A minibinder for an Aerophobetes 4Fe-4S dicluster protein

The target is a 4Fe-4S dicluster domain-containing protein from an Aerophobetes bacterium.

Target sequence: MKSKRGFRKVLVVEPDECGACRICEVVCSLIREGECNPAKSRIQILRREMLEVPLICQQCEVLFCASVCSKGAIVRDENTGAVLVDEKLCNGCGICIEACPFKAVFYDSKEKKVLICDLCRGNPQCVEWCPRESLQYLPGTASFRRKKTKGAQKCFLLLNEIRRGISKKIQIITKSKAS

Starting binder sequence: QPSSLEEALEEVEEMIKESKFSDKKKEKKLKILRLMYRYVKKKGEEEYYELFLRMLRYMVNFFKKYPHRLR

Structure prediction before any mutation:
């Protein structure tokens, strides 16, 4: 409970505001892994032409990632609602990556470990560094929870649209090479 | 090269120092920028240099256009 009235704060993602500057990836990887390396970030910006979607854990009410984890390594932090991975229990199998509807579970192949945003234990630095305020950390009032839900829905739809756009790009490139 | 990165870093640091952020927030942001700089210089790889420089230049251009966002 982060708010005075027991409203746990929520991470709200507004993808329409994202400019794909990737500052959040650099900050996250620095804070969490000691490296300015987007491959080790627990937020990644998926971009296709004019579409951008931040891929970051949405702290779902039903944790599909936890439900498929045979090692019990994925739990919710009751204080923040963040999804935590116990690295001592995690075997790096990666099944949770496939279970996430927001594609927000990442894998560090070099360290062989799963990366999931943990909200920086209640002080998300990606929010602090987002110049466009595409990422916000707000009291979990009914109004802001609705904003979070709408933002998550936008992220889900954009993710699907980008996947279709990748297919269209391949077709366009083939057509443009036709003399 | 190094002067280009250092120049961009100094510009962003000055924008933060002159901003409406609380003193506590300013101090934290400046510390994080210096950690990023140290990492990039220690690593010495062109890819990280260009990423950090691009990031700093984005911040400079964005906050020149929207200075009210520095709060």
């Amino acid at each position: 409970m982060k708010s005075k009235r027991g409203f746990r704060k929520v991470l709200v993602v507004e993808p329409d505001e994202c400019g794909a500057c990737r500052i959040c990836e650099v900050v996250c990887s620095l804070i969490r892994e000691g490296e300015c390396n987007p491959a080790k970030s627990r937020i990644q910006i998926l971009r296709r032409e004019m579409l951008e979607v931040p891929l970051i854990c949405q702290q779902c009410e039903v944790l599909f990632c936890a439900s498929v984890c045979s090692k019990g390594a994925i739990v919710r932090d009751e204080n923040t609602g963040a999804v935590l991975v116990d690295e001592k229990l995690c075997n790096g199998c990666g099944i949770c990556i496939e279970a996430c509807p927001f594609k927000a579970v990442f894998y560090d192949s070099k360290e062989k470990k799963v990366l999931i945003c943990d909200l920086c234990r209640g002080n998300p630095q990606c929010v602090e560094w987002c110049p466009r305020e595409s990422l916000q950390y707000l009291p979990g009032t009914a109004s802001f929870r609705r904003k979070k839900t709408k933002g998550a829905q936008k992220c889900f739809l954009l993710l699907n649209e980008i996947r279709r756009g990748i297919s269209k790009k391949i077709q366009i490139i083939t057509k443009s090479k036709a003399s | 090269q190094p002067s280009s990165l250092e120049e961009a870093l100094e510009e962003v640091e000055e924008m933060i120092k002159e901003s409406k952020f609380s003193d506590k927030k300013k101090e934290k942001k400046l510390k994080i920028l210096r950690l990023m700089y140290r990492y990039v210089k220690k690593k010495g790889e062109e890819e990280y240099y260009e990423l950090f420089l691009r990031m700093l230049r984005y911040m400079v251009n964005f906050f020149k256009k929207y200075p009210h966002r520095l709060r």

All structures and binding changes described here are computed predictions rather than experimental observations.

Candidate 1. Relative to the starting sequence, Met36Gln + Tyr48Asn + Met55Val makes a far poorer predicted binder. The binder's Met36 originally lies against target Val26, Val27, Leu30 and Cys36, its Tyr48 hydrogen-bonds to target Asn37, and its Met55 touches target Ile23 and Val26. The variant cannot be placed reliably. Polar glutamine seems ill suited to a hydrophobic patch, but the three effects cannot be separated.

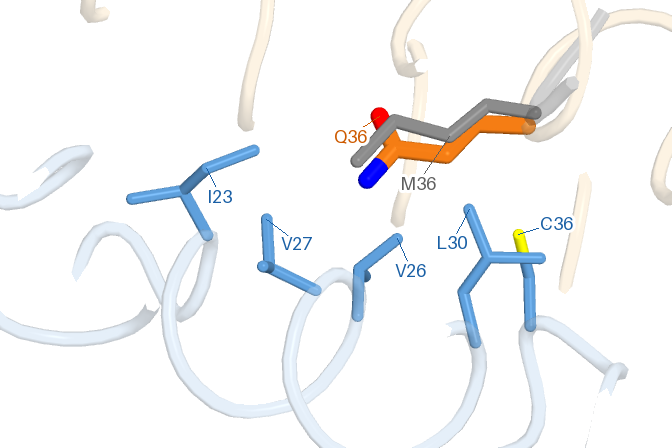
Met36Gln, with the old side chain in gray, the new in orange, and target Ile23, Val26, Val27, Leu30 and Cys36 in blue. In every panel, a dashed line is a polar contact in that particular model; the text counts only contacts that most of the models share.

Candidate 2. Given Tyr39His + Leu51Phe + Arg69Tyr, predicted binding drops sharply. In the parent sequence, the best so far, Tyr39 covers target Glu35 and Cys36, Leu51 meets target Val26 and Pro38, and Arg69 hydrogen-bonds to the backbone of target Pro131. No dependable complex emerges, so the cause remains unassigned.

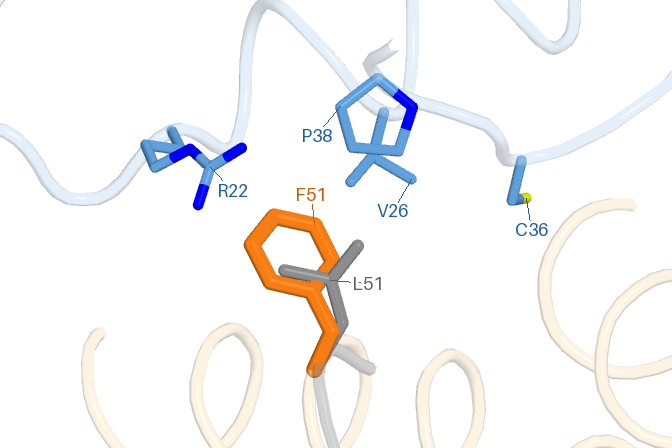
Leu51Phe beside target Arg22, Val26, Cys36 and Pro38.

Candidate 3. Per the model, Phe63Tyr probably boosts affinity, and it enters the parent sequence. Either ring, on the binder's third helix, rests against target Pro131, a familiar aromatic–proline pairing. The contacts do not explain the gain: the binder even loses hydrogen bonds from Tyr48 to target Asn37 and from Arg69 to the target's Pro131 backbone.

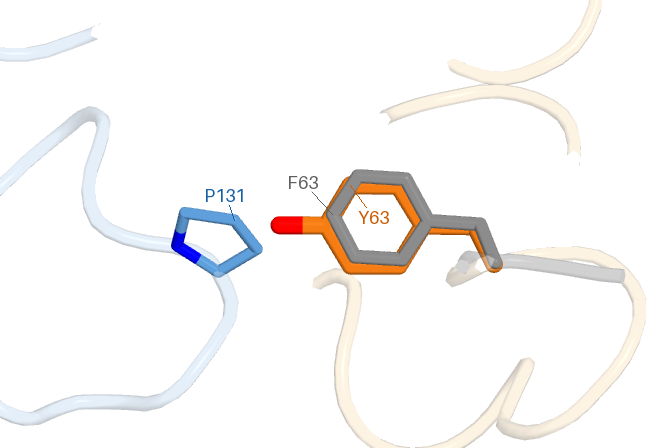
Phe63Tyr beside target Pro131.

Candidate 4. Against the target, the Leu51Val variant is predicted to perform worse than the parent sequence and is set aside. Leucine spans target Val26 and Pro38, whereas the shorter valine reaches only Pro38. The lost hydrophobic contact plausibly carries a cost in this background.

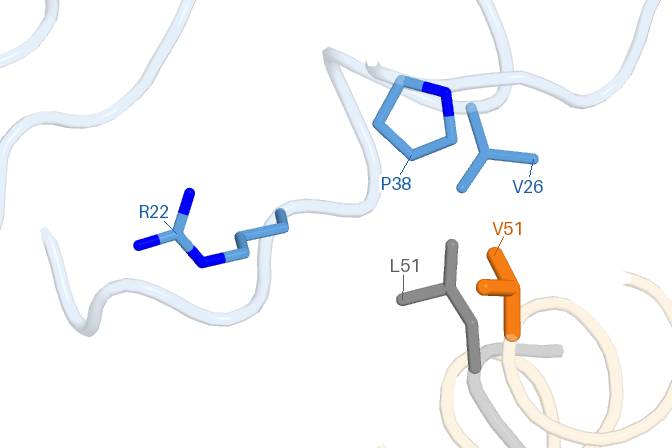
Leu51Val beside target Arg22, Val26 and Pro38.

Candidate 5. The binder with Lys29Arg + Tyr63His is expected to fall far short of the parent sequence. Arginine preserves the lysine's hydrogen bond to the backbone of target Glu128 and its contact with target Trp129. Histidine, smaller and more polar than tyrosine, loses hold of target Pro131, and the binder's Ile32, Leu35 and Met59 also shed hydrophobic contacts. Suspicion falls on position 63, though neither substitution is isolated.

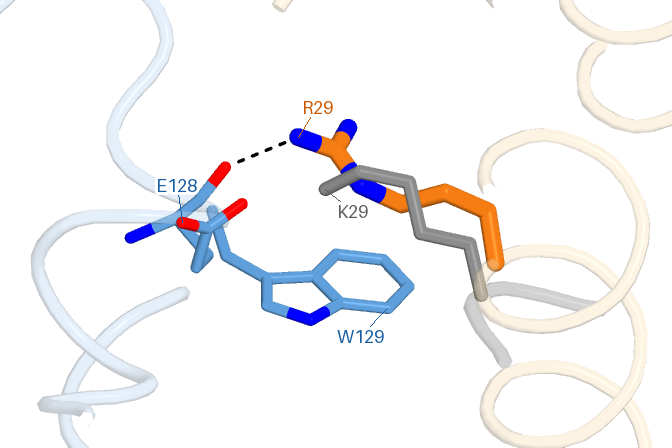
Lys29Arg beside target Glu128 and Trp129.

Candidate 6. The computed outcome for Tyr63Arg, compared with the parent sequence, is a large loss. Arginine finds no lasting partner where tyrosine lay against target Pro131. The binder's tail also rearranges: Arg69 pairs with target Glu17 but nears the like-charged target Arg132, and Arg71 gives up its salt bridge to target Glu133. Position 63 appears to need a largely nonpolar ring.

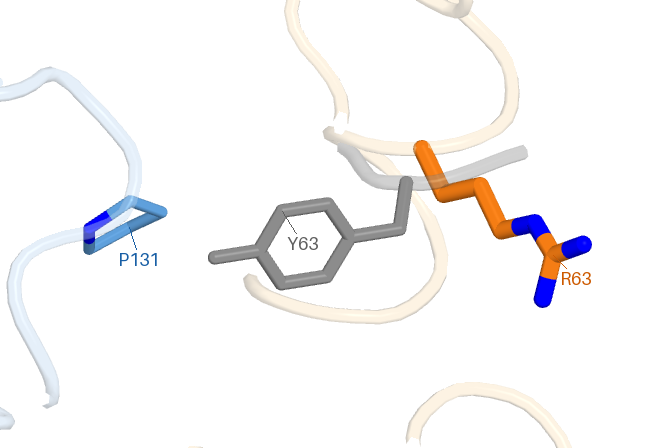
Tyr63Arg beside target Pro131.

Candidate 7. Relative to the parent sequence, Leu51Phe + Phe62Ile makes a roughly equivalent predicted binder and is not retained. Phe51 keeps target Val26 while trading target Pro38 for Arg22. Ile62 touches target Pro131 and Arg132, as phenylalanine did. Both sites seem to accept another sizable hydrophobic residue, so Leu51Phe alone is unlikely to explain candidate 2.

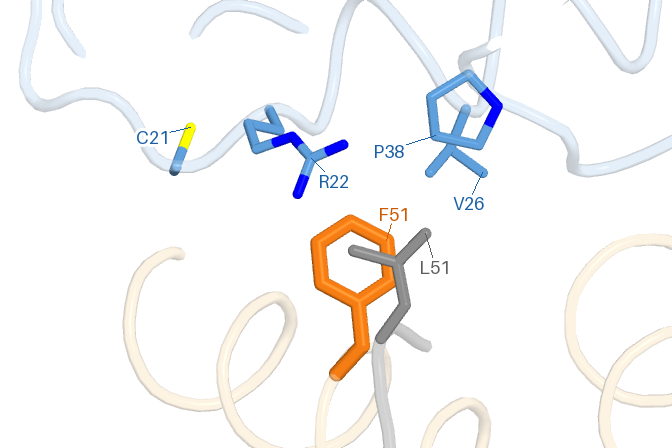
Leu51Phe beside target Cys21, Arg22, Val26 and Pro38.

Candidate 8. Given Tyr48His + Tyr49Met + Met55Ala, predicted binding rises, and all three are carried forward. His48 maintains contact with target Asn37, and neither residue at position 49 steadily engages the target. Ala55 keeps target Ile23 but releases Val26. Meanwhile, the binder's Met36 gains target Ile23 and Trp129, and its Val40 gains target Cys36. Alanine may make room for the second helix to settle, although the credit belongs to the set.

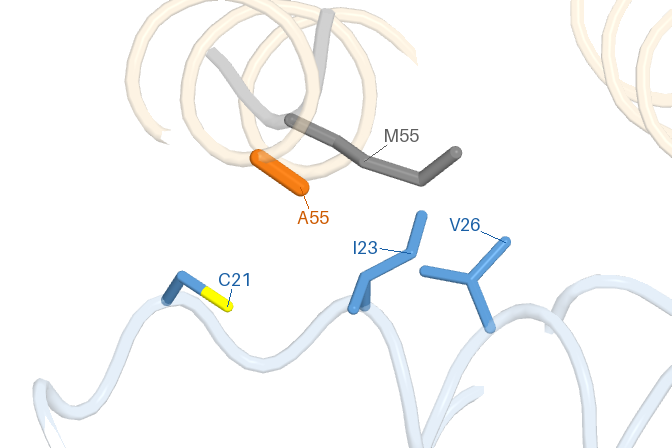
Met55Ala beside target Cys21, Ile23 and Val26.

Candidate 9. Per the model, Ile32Leu + Phe62Ala probably lowers affinity a great deal. Leucine retains the isoleucine's partners, target Ile31 and Trp129. Alanine still touches target Pro131 but no longer reaches Arg132, and the binder's Met36 loses target Ile23 and Leu30. Since isoleucine seemed tolerable at position 62, lost bulk is a likely cause, though Ile32Leu may contribute. The parent sequence stands.

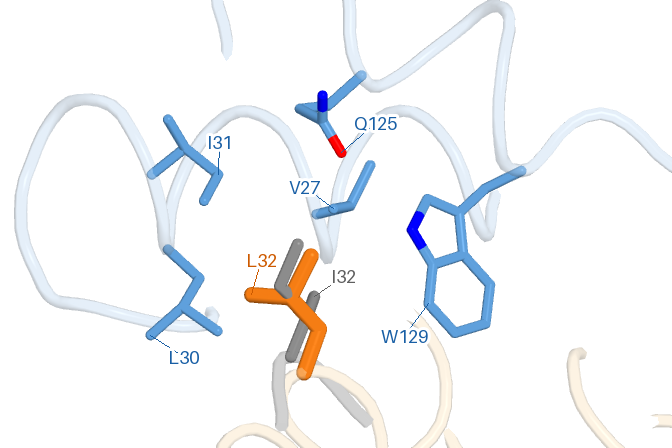
Ile32Leu beside target Val27, Leu30, Ile31, Gln125 and Trp129.

Candidate 10. The Arg69Lys variant performs worse in the model than the parent sequence and is discarded. By this stage Arg69, in the binder's tail, hydrogen-bonds to the backbone of target Arg132. Lysine keeps the charge but makes no persistent contact, suggesting that arginine's longer reach and forked donor group help here.

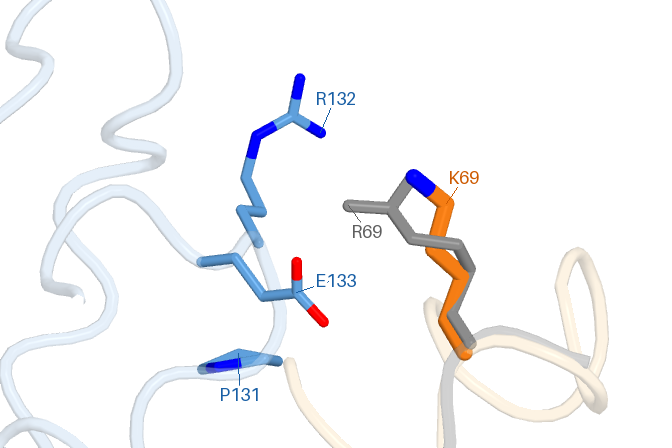
Arg69Lys beside target Pro131, Arg132 and Glu133.

Candidate 11. The binder with Leu35Glu + Tyr39Trp is predicted to outbind the parent sequence and replaces it. Position 35, on the second helix, only grazes target Leu30 as either leucine or glutamate. Trp39 lies against target Glu35 and Cys36, as tyrosine did. The broader indole may cover that loop more fully, but no new partner appears and neither substitution is tested alone.

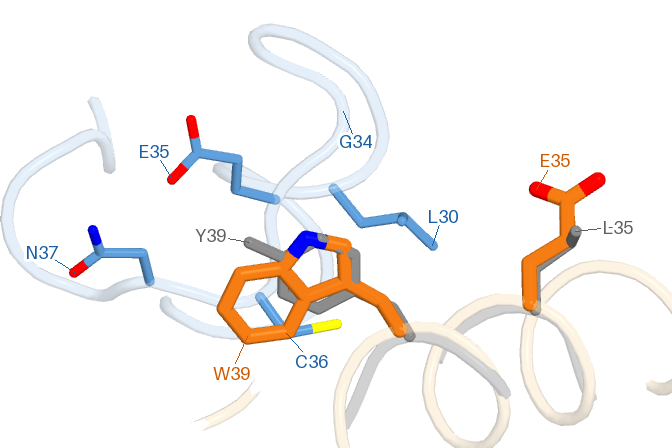
Tyr39Trp and Leu35Glu beside target Leu30, Gly34, Glu35, Cys36 and Asn37.

Candidate 12. The computed outcome for Met36Gln + Leu51Asp, measured against the parent sequence, is a large loss. The binder's Met36 nestles among target Ile23, Val26, Val27, Leu30, Cys36 and Trp129, while its Leu51 meets target Arg22, Val26 and Pro38. As in candidate 1, which shares Met36Gln, no trustworthy binding mode is found. Burying an amide and a carboxylate against mostly nonpolar surface probably costs too much desolvation.

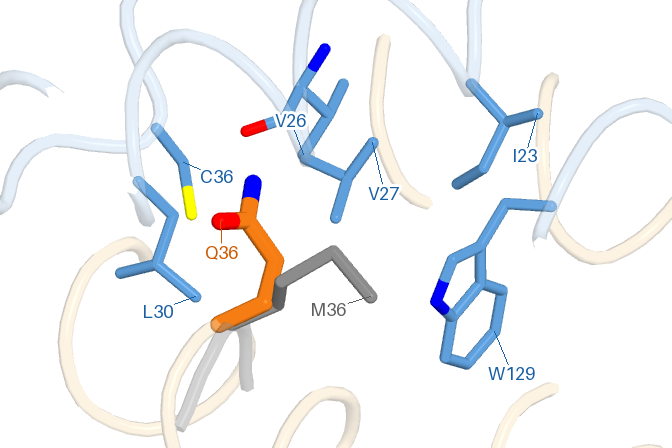
Met36Gln, laid onto the parent sequence's pose, beside target Ile23, Val26, Val27, Leu30, Cys36 and Trp129.

Candidate 13. Relative to the parent sequence, Trp39Arg + Ala55Leu makes a poorer predicted binder. Arg39 leaves the tryptophan's partners, target Glu35 and Cys36, to touch target Gly34 and hydrogen-bond to the backbone of target Leu30 and Ile31. Leu55 adds target Val26 to Ile23, but the binder's Met36 loses both. This fits competition for space between positions 55 and 36, although losing the ring could matter as much.

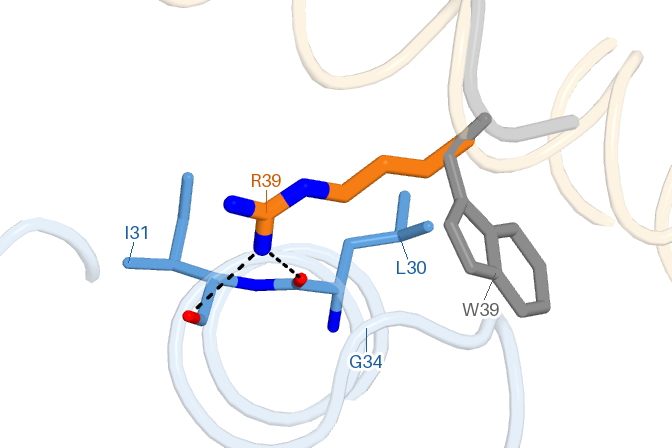
Trp39Arg beside target Leu30, Ile31 and Gly34, with the parent binder laid onto the variant's pose.

Candidate 14. Given Val40Leu + Tyr58Ser, predicted binding drops, and the parent sequence is kept. Leucine, like valine, touches target Cys36. Tyr58 spreads across target Gly19, Cys21, Pro131 and Arg132, whereas serine merely brushes Cys21. Removing a ring that bridges two target loops is the likelier cause.

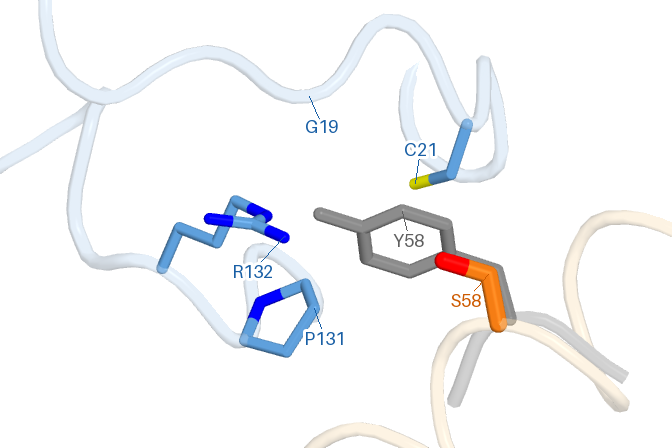
Tyr58Ser beside target Gly19, Cys21, Pro131 and Arg132.

Candidate 15. Per the model, Glu35Ser + Tyr63Phe probably leaves affinity about the same, and neither is adopted. Position 35 still only skims target Leu30, and phenylalanine keeps the tyrosine's contact with target Pro131. Unless the two effects cancel, the hydroxyl favored in candidate 3 matters little in this background.

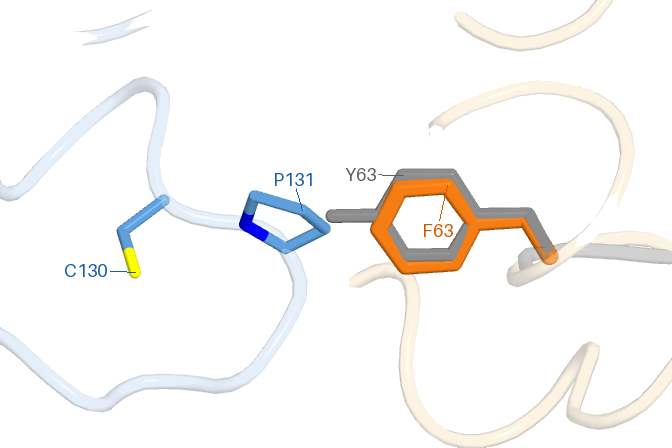
Tyr63Phe beside target Cys130 and Pro131.

Candidate 16. The Lys29Arg + Leu51Val + Arg69Lys variant is predicted to perform on par with the parent sequence, which stays in place. Val51 loses target Val26, and Lys69 loses the backbone bond to target Arg132. Arg29 keeps the lysine's contacts and adds a salt bridge to target Glu128. That bridge may offset two substitutions that were unfavorable alone, but the parent sequence has also changed since those tests.

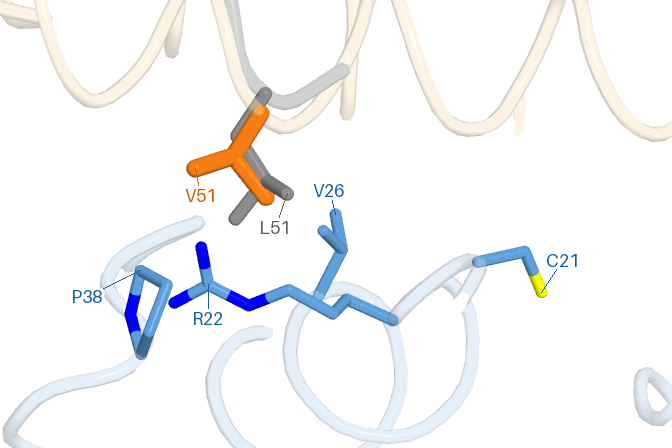
Leu51Val beside target Cys21, Arg22, Val26 and Pro38.

Candidate 17. The binder with Lys29Gly is expected to underperform the parent sequence by a wide margin. Glycine loses the hydrogen bond to the backbone of target Glu128 and scarcely reaches target Trp129, while the binder's Met36 parts from target Ile23. Lysine apparently serves through both its amine and its hydrocarbon stem, and glycine may also loosen the helix.

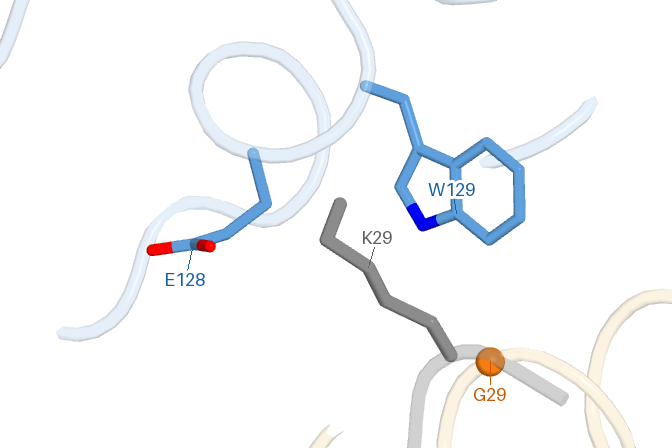
Lys29Gly beside target Glu128 and Trp129.

The best design is candidate 11, which carries Leu35Glu + Tyr39Trp + Tyr48His + Tyr49Met + Met55Ala + Phe63Tyr. It is predicted to bind far better than the start, with a confidently modelled interface.

Final binder sequence: QPSSLEEALEEVEEMIKESKFSDKKKEKKLKILREMYRWVKKKGEEEHMELFLRALRYMVNFYKKYPHRLR

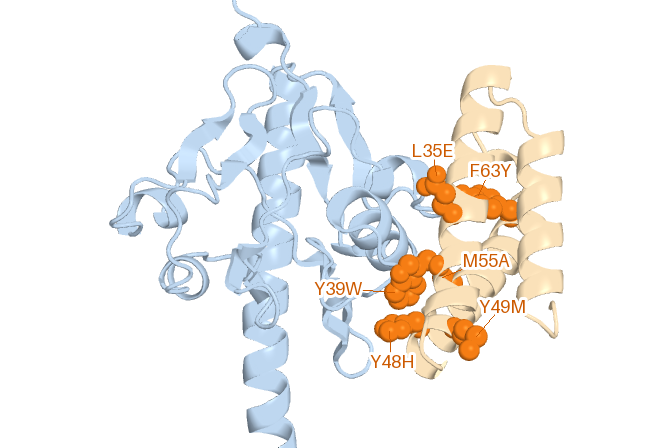
The final complex, with the target in pale blue, the binder in pale orange and the side chains that differ from the start as orange spheres.

The predictions favor a hydrophobic center on the binder's second and third helices. Binder Met36, supported by Ile32, Leu33 and Met59, covers the patch formed by target Ile23, Val26, Val27, Leu30, Ile31 and Trp129. Beside it, the binder does well with a sizable nonpolar residue at 51 and, on evidence from combined substitutions, a small one at 55.

Against the target's loops, the model prefers broad binder side chains: tryptophan at 39 over target Glu35 and Cys36, tyrosine at 58 between target Cys21 and Pro131, and a bulky hydrophobe at 62 and tyrosine or phenylalanine at 63 against target Pro131. Long basic residues complete the interface, with binder Lys25 and lysine or arginine at 29 engaging target Glu128, and binder Arg69 and Arg71 reaching target Arg132 and Glu133. Binder positions 35 and 49 make little or no contact.

The clearest predicted penalties come from glycine at binder position 29 and arginine at 63. Combined substitutions also argue against polar residues at 36 and 51, histidine at 63, and shrinking 58 or 62.